# Mutating a minibinder against a DUF503 protein

The target is a DUF503 domain-containing protein from Anaerolineaceae.

Target sequence: MVIGILTLHIEIPGCRSLKEKRSQIKPVLTRLHREFNLSTAELDLQDHRSQAVIGAALLTSDRNVAQASLMNVLTYFENHWPDLPVLQHQIELI

Starting binder: SSFFTGEDFNEFQKKALAFLGAKEEDREARLEELLKAMDEAAKGLSEEEREGLEEVREKIIERFRQ

Structure prediction before any mutation:
Amino acid sequence: MVIGILTLHIEIPGCRSLKEKRSQIKPVLTRLHREFNLSTAELDLQDHRSQAVIGAALLTSDRNVAQASLMNVLTYFENHWPDLPVLQHQIELI
Amino acid sequence: SSFFTGEDFNEFQKKALAFLGAKEEDREARLEELLKAMDEAAKGLSEEEREGLEEVREKIIERFRQ
């Protein structure tokens, strides 16, 4: 049994307020949760106006399922939000 | 795609994200919330699955100590 964690450090170009940032981020978290049936949240940089760290988590008995599913989330994010550059990503299986 | 799904597992996974994202001053509180959510998720598991979840719990706690 593992918990798989995807961390995405992203940029929101031209974002000038925390209210505007949250308006951009909340739909991303909701859509990833819905499309992949996994949990999502903002993890860090909550006070940064133009950057965010978001995460996705899933619990499974299969490490290969965890790895493959989280890679699919990354690809889906890059395809659907190409205007939100991924500065860094990490996949961790705990 | 054989995830553990449902409200208790979603809550556990969200608490794990909150713990991993926690600032030093909040880590103990987020860990307590995570451990409680794991106990709730464990209620729906077999004995073997509970043992596996206990291993995940131990690894999460070890991460806190770094």
């Amino acid at each position: 049994m593992v918990i798989g964690i995807l961390t995405l450090h992203i940029e929101i170009p031209g974002c000038r307020s925390l209210k505007e940032k949250r308006s951009q981020i909340k739909p991303v978290l909701t859509r990833l949760h819905r499309e992949f049936n996994l949990s999502t949240a903002e993890l860090d940089l909550q006070d940064h106006r133009s950057q965010a760290v978001i995460g996705a988590a899933l619990l499974t008995s299969d490490r290969n399922v965890a790895q493959a599913s989280l890679m699919n989330v990354l690809t889906y994010f890059e395809n659907h939000w190409p205007d939100l550059p991924v500065l860094q990503h990490q996949i961790e299986l705990i | 795609s054989s995830f553990f799904t449902g409200e208790d597992f979603n809550e556990f996974q969200k608490k794990a994200l909150a713990f991993l994202g926690a600032k030093e001053e909040d880590r103990e509180a987020r860990l307590e919330e995570l451990l409680k959510a794991m106990d709730e998720a464990a209620k729906g598991l077999s004995e073997e699955e509970r043992e596996g979840l206990e291993e995940v719990r131990e690894k999460i706690i070890e991460r806190f100590r770094q």

Every structure and outcome here is a computer prediction, and none has been tested in the lab.

## Round 1: G21→E

G21→E sends computed binding sharply down. The binder's G21, in helix 1, only grazes the target's L43, and the variant has no reliable docked position. A charged side chain may be hard to fit so near a leucine, but that is an inference.

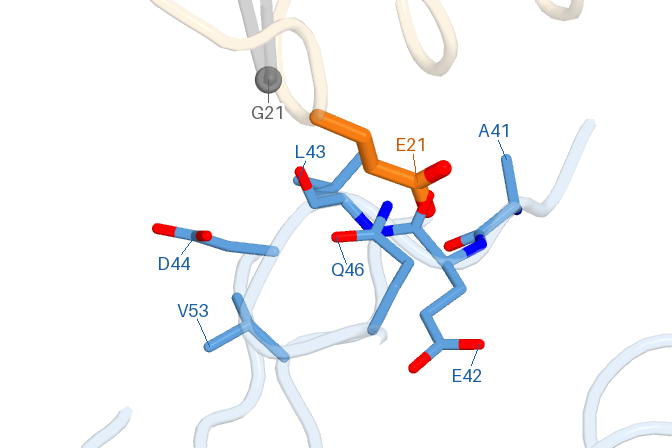
G21→E laid onto the earlier pose near the target's L43 and D44, with the old side chain gray, the new one orange and target residues blue. Each close-up shows one of several predicted models, with close polar atoms joined by dashes; a bond that most other predictions lack is treated as absent in the text.

## Round 2: L53→F

With L53→F, the design ranks far worse. The binder's L53, in helix 3, rests against the target's M1 and L59, whereas the phenylalanine variant cannot be placed with confidence. Both residues are hydrophobic, so the ring's size or shape is the likelier problem.

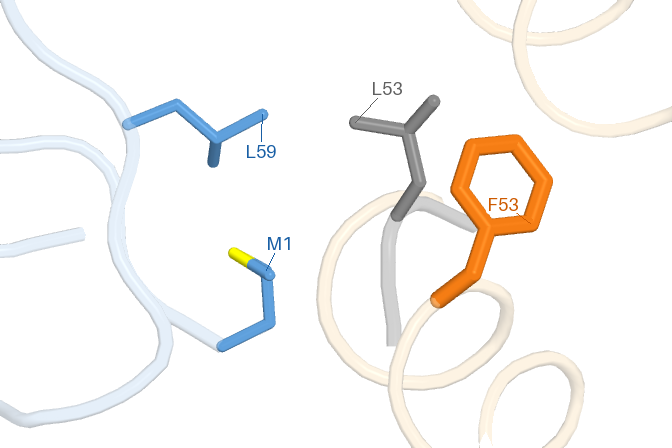
L53→F beside the target's M1 and L59.

## Round 3: F4→M + E49→K

F4→M + E49→K also lowers computed binding greatly. F4, in the binder's N-terminal loop, contacts the target's M1, L59 and T60 and shares a backbone hydrogen bond with L59, while E49 in helix 3 touches M1. No dependable pose remains, and the loss of the ring cannot be separated from the charge reversal.

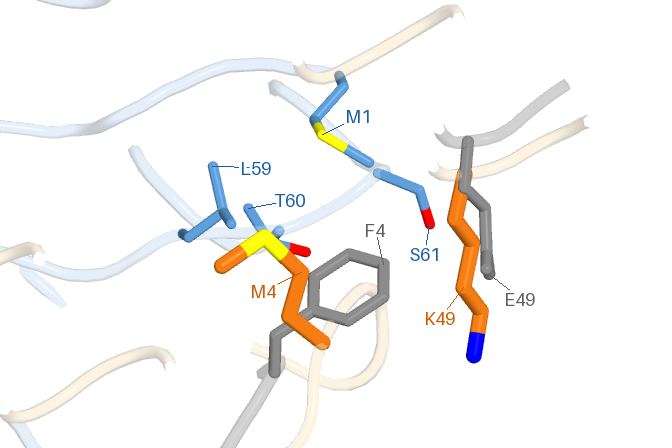
F4→M + E49→K laid onto the earlier pose near the target's M1, L59, T60 and S61.

## Round 4: S2→K

S2→K ranks better and becomes the best design so far. The serine's backbone hydrogen-bonds to the target's T60; the lysine's bonds to S61, including a backbone-to-backbone pairing. The binder's F3, Q13 and L17 pick up contacts, though others go, among them a bond from N10 to the target's S39. Since K2 binds through its backbone, the gain may reflect how the loop sits more than the added charge.

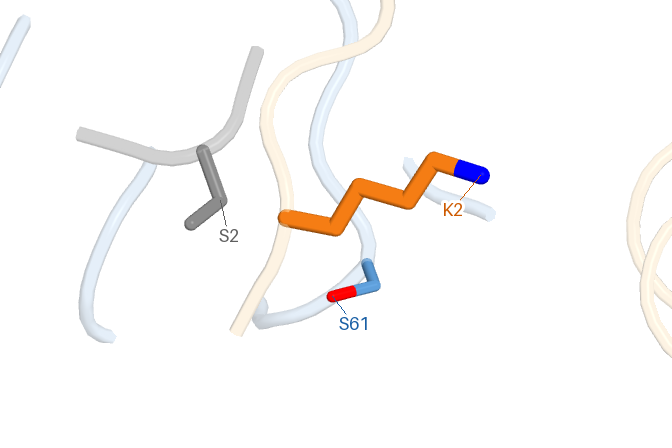
S2→K next to the target's S61.

## Round 5: L20→R

Computed binding goes up with L20→R, which is carried forward. In helix 1 of the binder, leucine makes a hydrophobic contact with the target's I5. Arginine reaches Q90 with a hydrogen bond and lies along E92, forming a salt bridge. Its long chain and positive tip seem well matched to this polar patch.

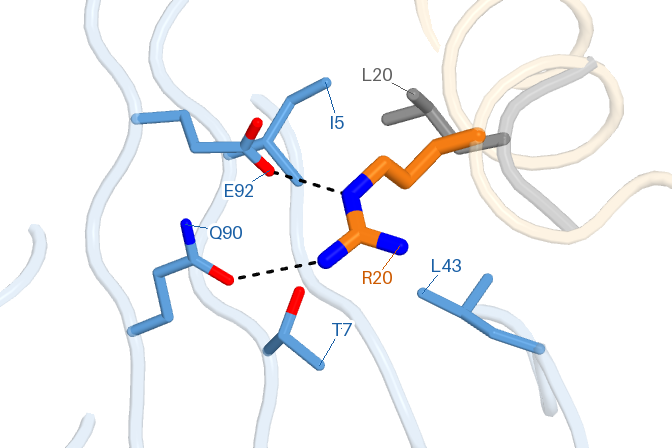
L20→R among the target's I5, Q90 and E92.

## Round 6: N10→A

N10→A ranks far worse than the best design so far. The binder's N10, in helix 1, has a backbone hydrogen bond to the target's S39. The variant docks differently, leaving A10 only brushing A41, E42 and L43. Alanine has the same backbone atoms, so the old contact does not explain the move.

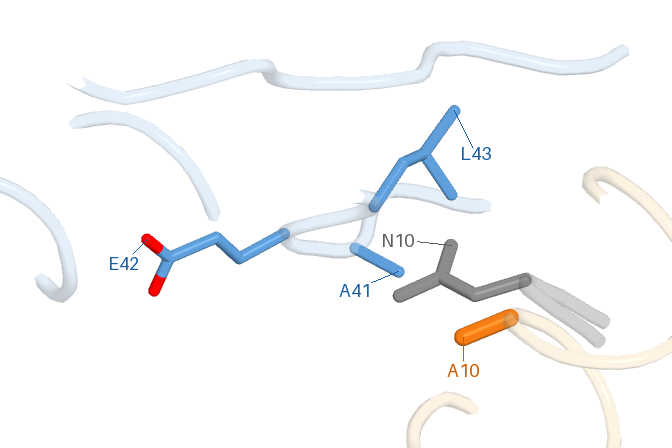
N10→A near the target's A41, E42 and L43, with the old binder laid onto the new pose.

## Round 7: T5→S + R20→Y

T5→S + R20→Y brings a large drop in computed binding. Binder loop position 5 hardly meets the target's N37 with either residue. Y20 lies against the target's I5, E92 and I94 but lacks arginine's bond to Q90 and salt bridge to E92. That loss is a plausible cause, although neither mutation is tested alone.

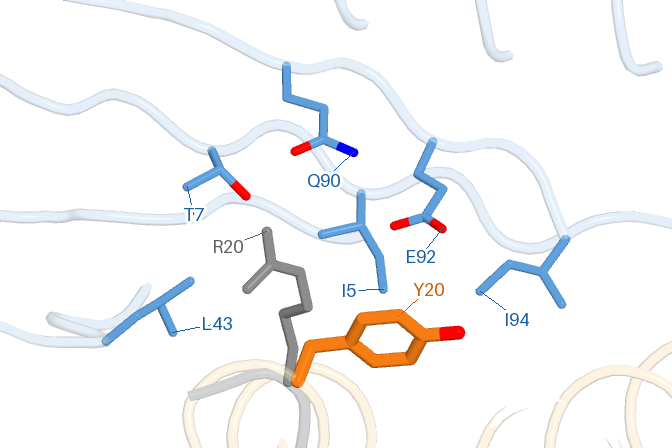
R20→Y among the target's I5, Q90, E92 and I94.

## Round 8: F9→V + N10→A

Together, F9→V + N10→A rank better, and both are kept. The binder's V9, in helix 1, contacts the target's L59 as phenylalanine did, and A10 retains the backbone bond to S39. The alanine that fared badly alone is thus accepted beside valine. Perhaps a smaller neighbor lets the helix settle, but the contacts change little and F9→V is not tried by itself.

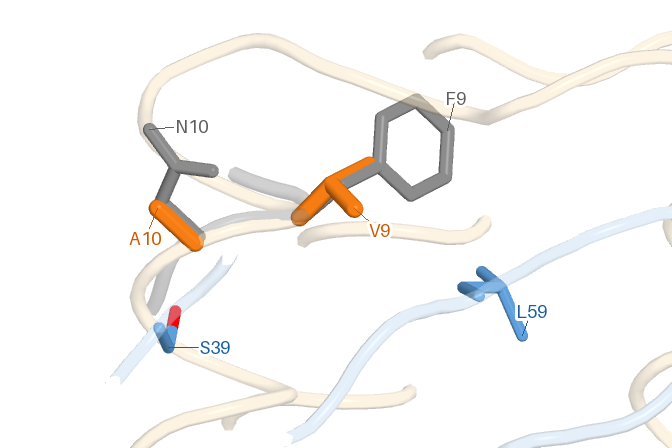
F9→V + N10→A beside the target's S39 and L59.

## Round 9: R50→Q

R50→Q leaves computed binding about level, so it is not adopted. Neither side chain at this position in the binder's helix 3 makes lasting contact with the target, which fits the indifference to losing a charge.

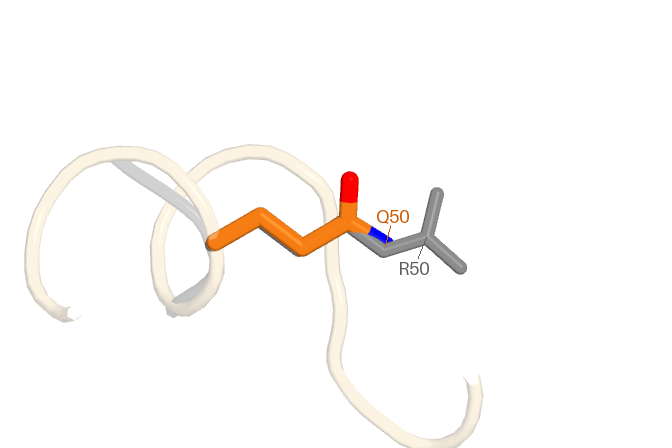
R50→Q, with no target residue close enough to be drawn.

## Round 10: F3→L + A10→V

The design with F3→L + A10→V ranks worse. The binder's F3 spans the target's L58, T60, V65 and S69, while leucine keeps only L58. At binder position 10, valine loses the backbone bond to S39 and only skims it, perhaps because its branched side chain crowds the approach. Either mutation could be responsible.

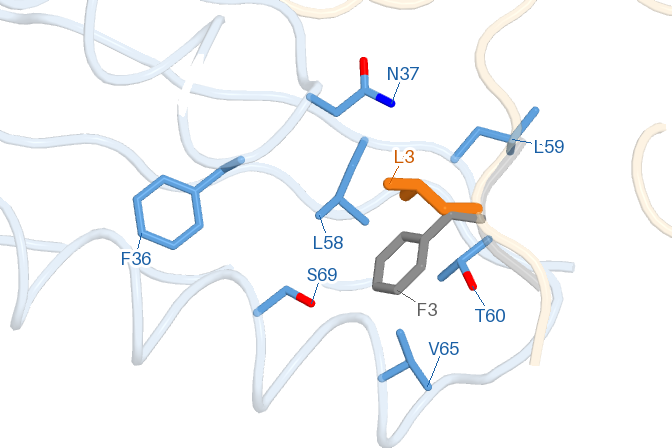
F3→L near the target's L58, T60, V65 and S69.

## Round 11: L17→F

Computed binding falls steeply with L17→F. From helix 1, the binder's L17 nestles against the target's strands at S39, T40, A41, L43, G55, A56 and A57. Phenylalanine meets T7, L43, D44 and V53 instead, and the binder's distant K2 loses its bonds to S61. The ring is probably too bulky for leucine's seat and displaces the binder.

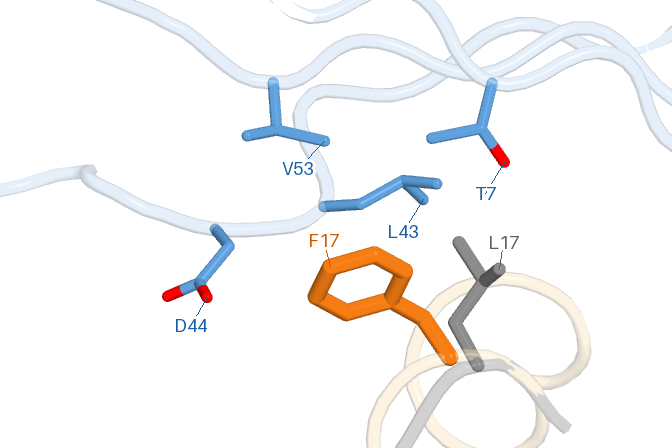
L17→F near the target's T7, L43, D44 and V53, with the old binder laid onto the new pose.

## Round 12: F3→V

F3→V ranks about the same, and F3 stays. Valine makes only faint contact with the target's L58, L59, T60 and V65, and the binder's K2 loses a backbone bond to T60. The ring therefore looks dispensable despite its broad contact. This casts suspicion on A10→V in round 10, without settling it, since leucine and valine may behave differently.

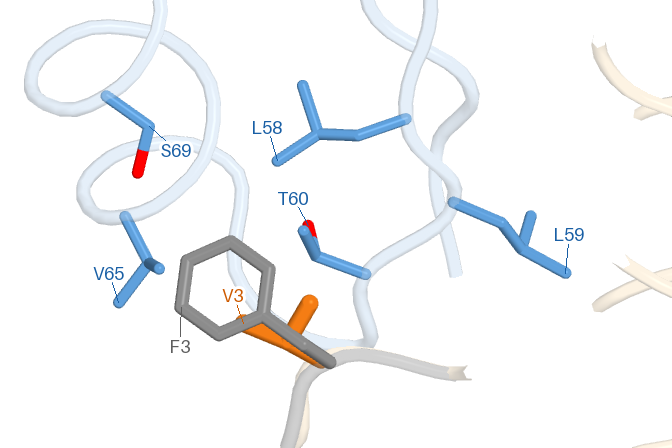
F3→V near the target's L58, L59, T60 and V65.

## Round 13: K14→Q

Computed binding holds steady with K14→Q, which is set aside. The binder's K14, in helix 1, is just within reach of the target's S39 and T40. Glutamine leans on S39 and hydrogen-bonds to the backbone of T40, yet these additions bring no clear benefit.

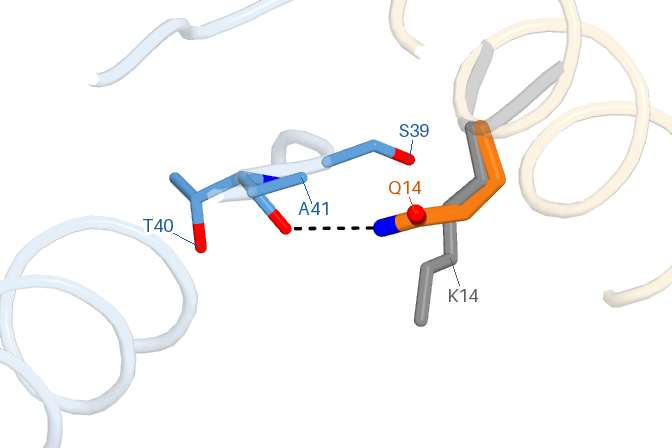
K14→Q beside the target's S39, T40 and A41.

## Round 14: K59→R

K59→R makes no real difference to the ranking and is not kept. Both side chains reach from the binder's helix 3 to the target's I94, and arginine adds a hydrogen bond to the backbone of M1. A bond at a chain end, where water probably competes, may be worth little.

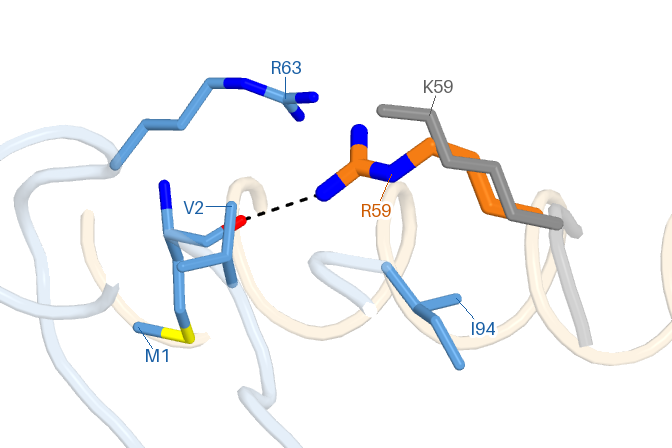
K59→R near the target's M1, V2 and I94.

## Round 15: E54→A + K59→R

For E54→A + K59→R, computed binding is again essentially unchanged, and neither is retained. The binder's R59 repeats its contacts with the target's M1 and I94. Position 54, also in helix 3, does not consistently touch the target as glutamate or alanine, so its charge appears unimportant.

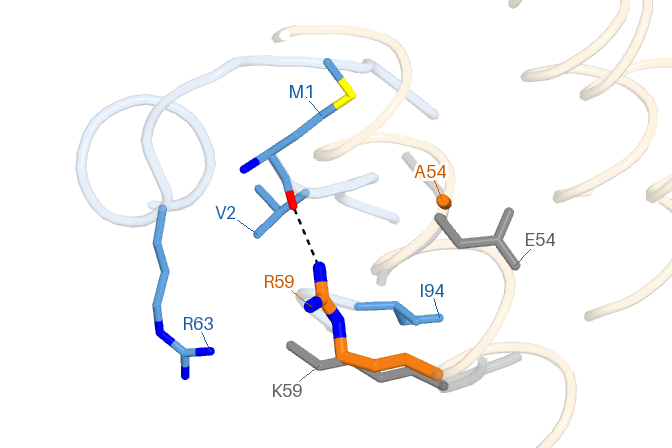
E54→A + K59→R, with the target's M1, V2 and I94 drawn.

## Round 16: G52→D

G52→D ranks roughly level with the best design so far, so glycine remains. In the binder's helix 3, aspartate turns a marginal contact with the target's M1 into a fuller one, while the binder's F3 loses touch with L58. There seems to be room for a side chain here, but little reward.

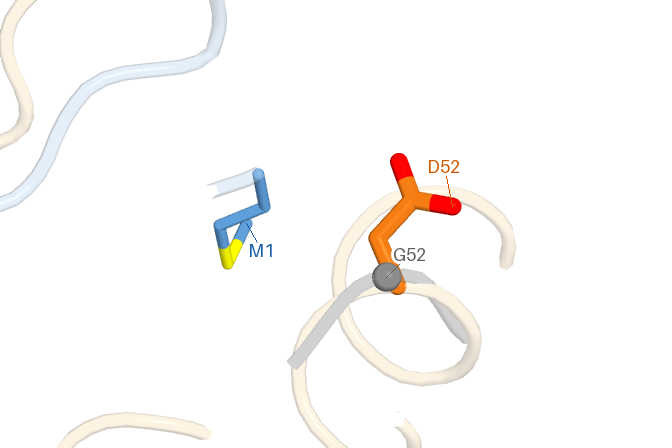
G52→D next to the target's M1.

## Round 17: V9→W

V9→W drives computed binding far down. The binder's V9 sits against the target's L59, whereas tryptophan contacts I3 and the whole binder shifts. Its Q13 finds new partners, but K2 loses its backbone bonds to the target's T60 and S61. This position has accommodated phenylalanine and valine, so tryptophan probably exceeds the available space.

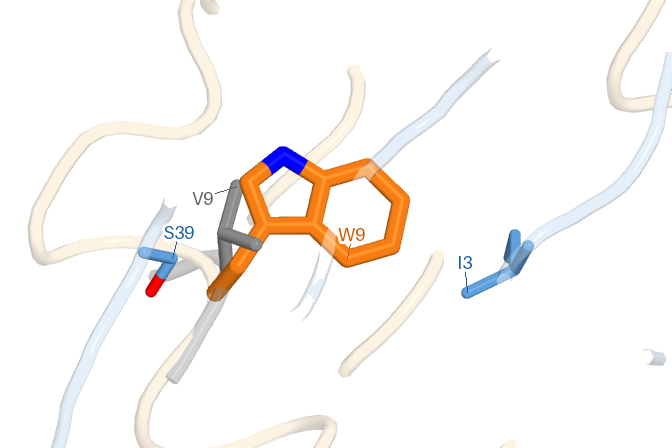
V9→W near the target's I3 and S39, with the old binder laid onto the new pose.

## Round 18: G44→T

With G44→T the ranking hardly moves, and the mutation is left out. Neither residue at this spot in the binder's helix 2 has a regular partner on the target. A new contact between the binder's S1 and the target's V65 brings no evident gain.

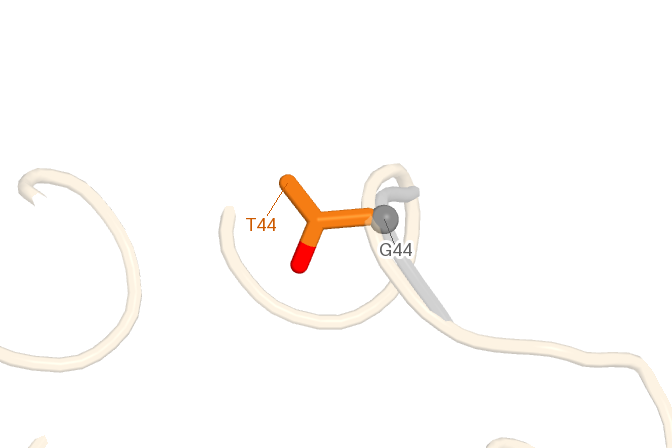
G44→T, with no target residue near enough to be shown.

## The best design and what the target wants

The best design overall comes from round 8 and carries S2→K + F9→V + N10→A + L20→R. It ranks far better than the start, with a confidently predicted interface.

Final binder: SKFFTGEDVAEFQKKALAFRGAKEEDREARLEELLKAMDEAAKGLSEEEREGLEEVREKIIERFRQ

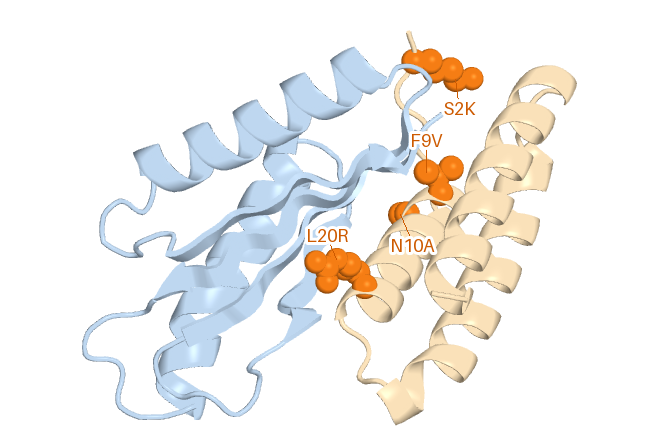
The whole final complex, with the target pale blue, the binder pale orange and side chains that differ from the start as orange spheres.

The predictions favor moderately sized hydrophobic side chains at the center: leucine at binder position 17 against the target's strands, leucine at 53 against M1 and L59, and valine at 9, paired with alanine at 10. The binder's F12 against the target's I3 and L59, and Q13 bonding to S39, A57 and L59, complete this surface, though neither was varied.

Around that center, the predictions favor arginine at binder position 20, reaching the target's Q90 and E92, and lysine at 2, with the loop backbone bonded along L59 to S61. The binder's F4 is safest retained, although it was only changed alongside E49, while position 3 accepts valine. Untested salt bridges also link the binder's K23 and R63 to the target's D44 and E92.

The predictions argue against phenylalanine at binder positions 17 or 53, tryptophan at 9, glutamate at 21, and alanine at 10 while F9 remains. Extra peripheral contacts from 14, 52 or 59 and the mutations away from the interface leave computed binding about where it was.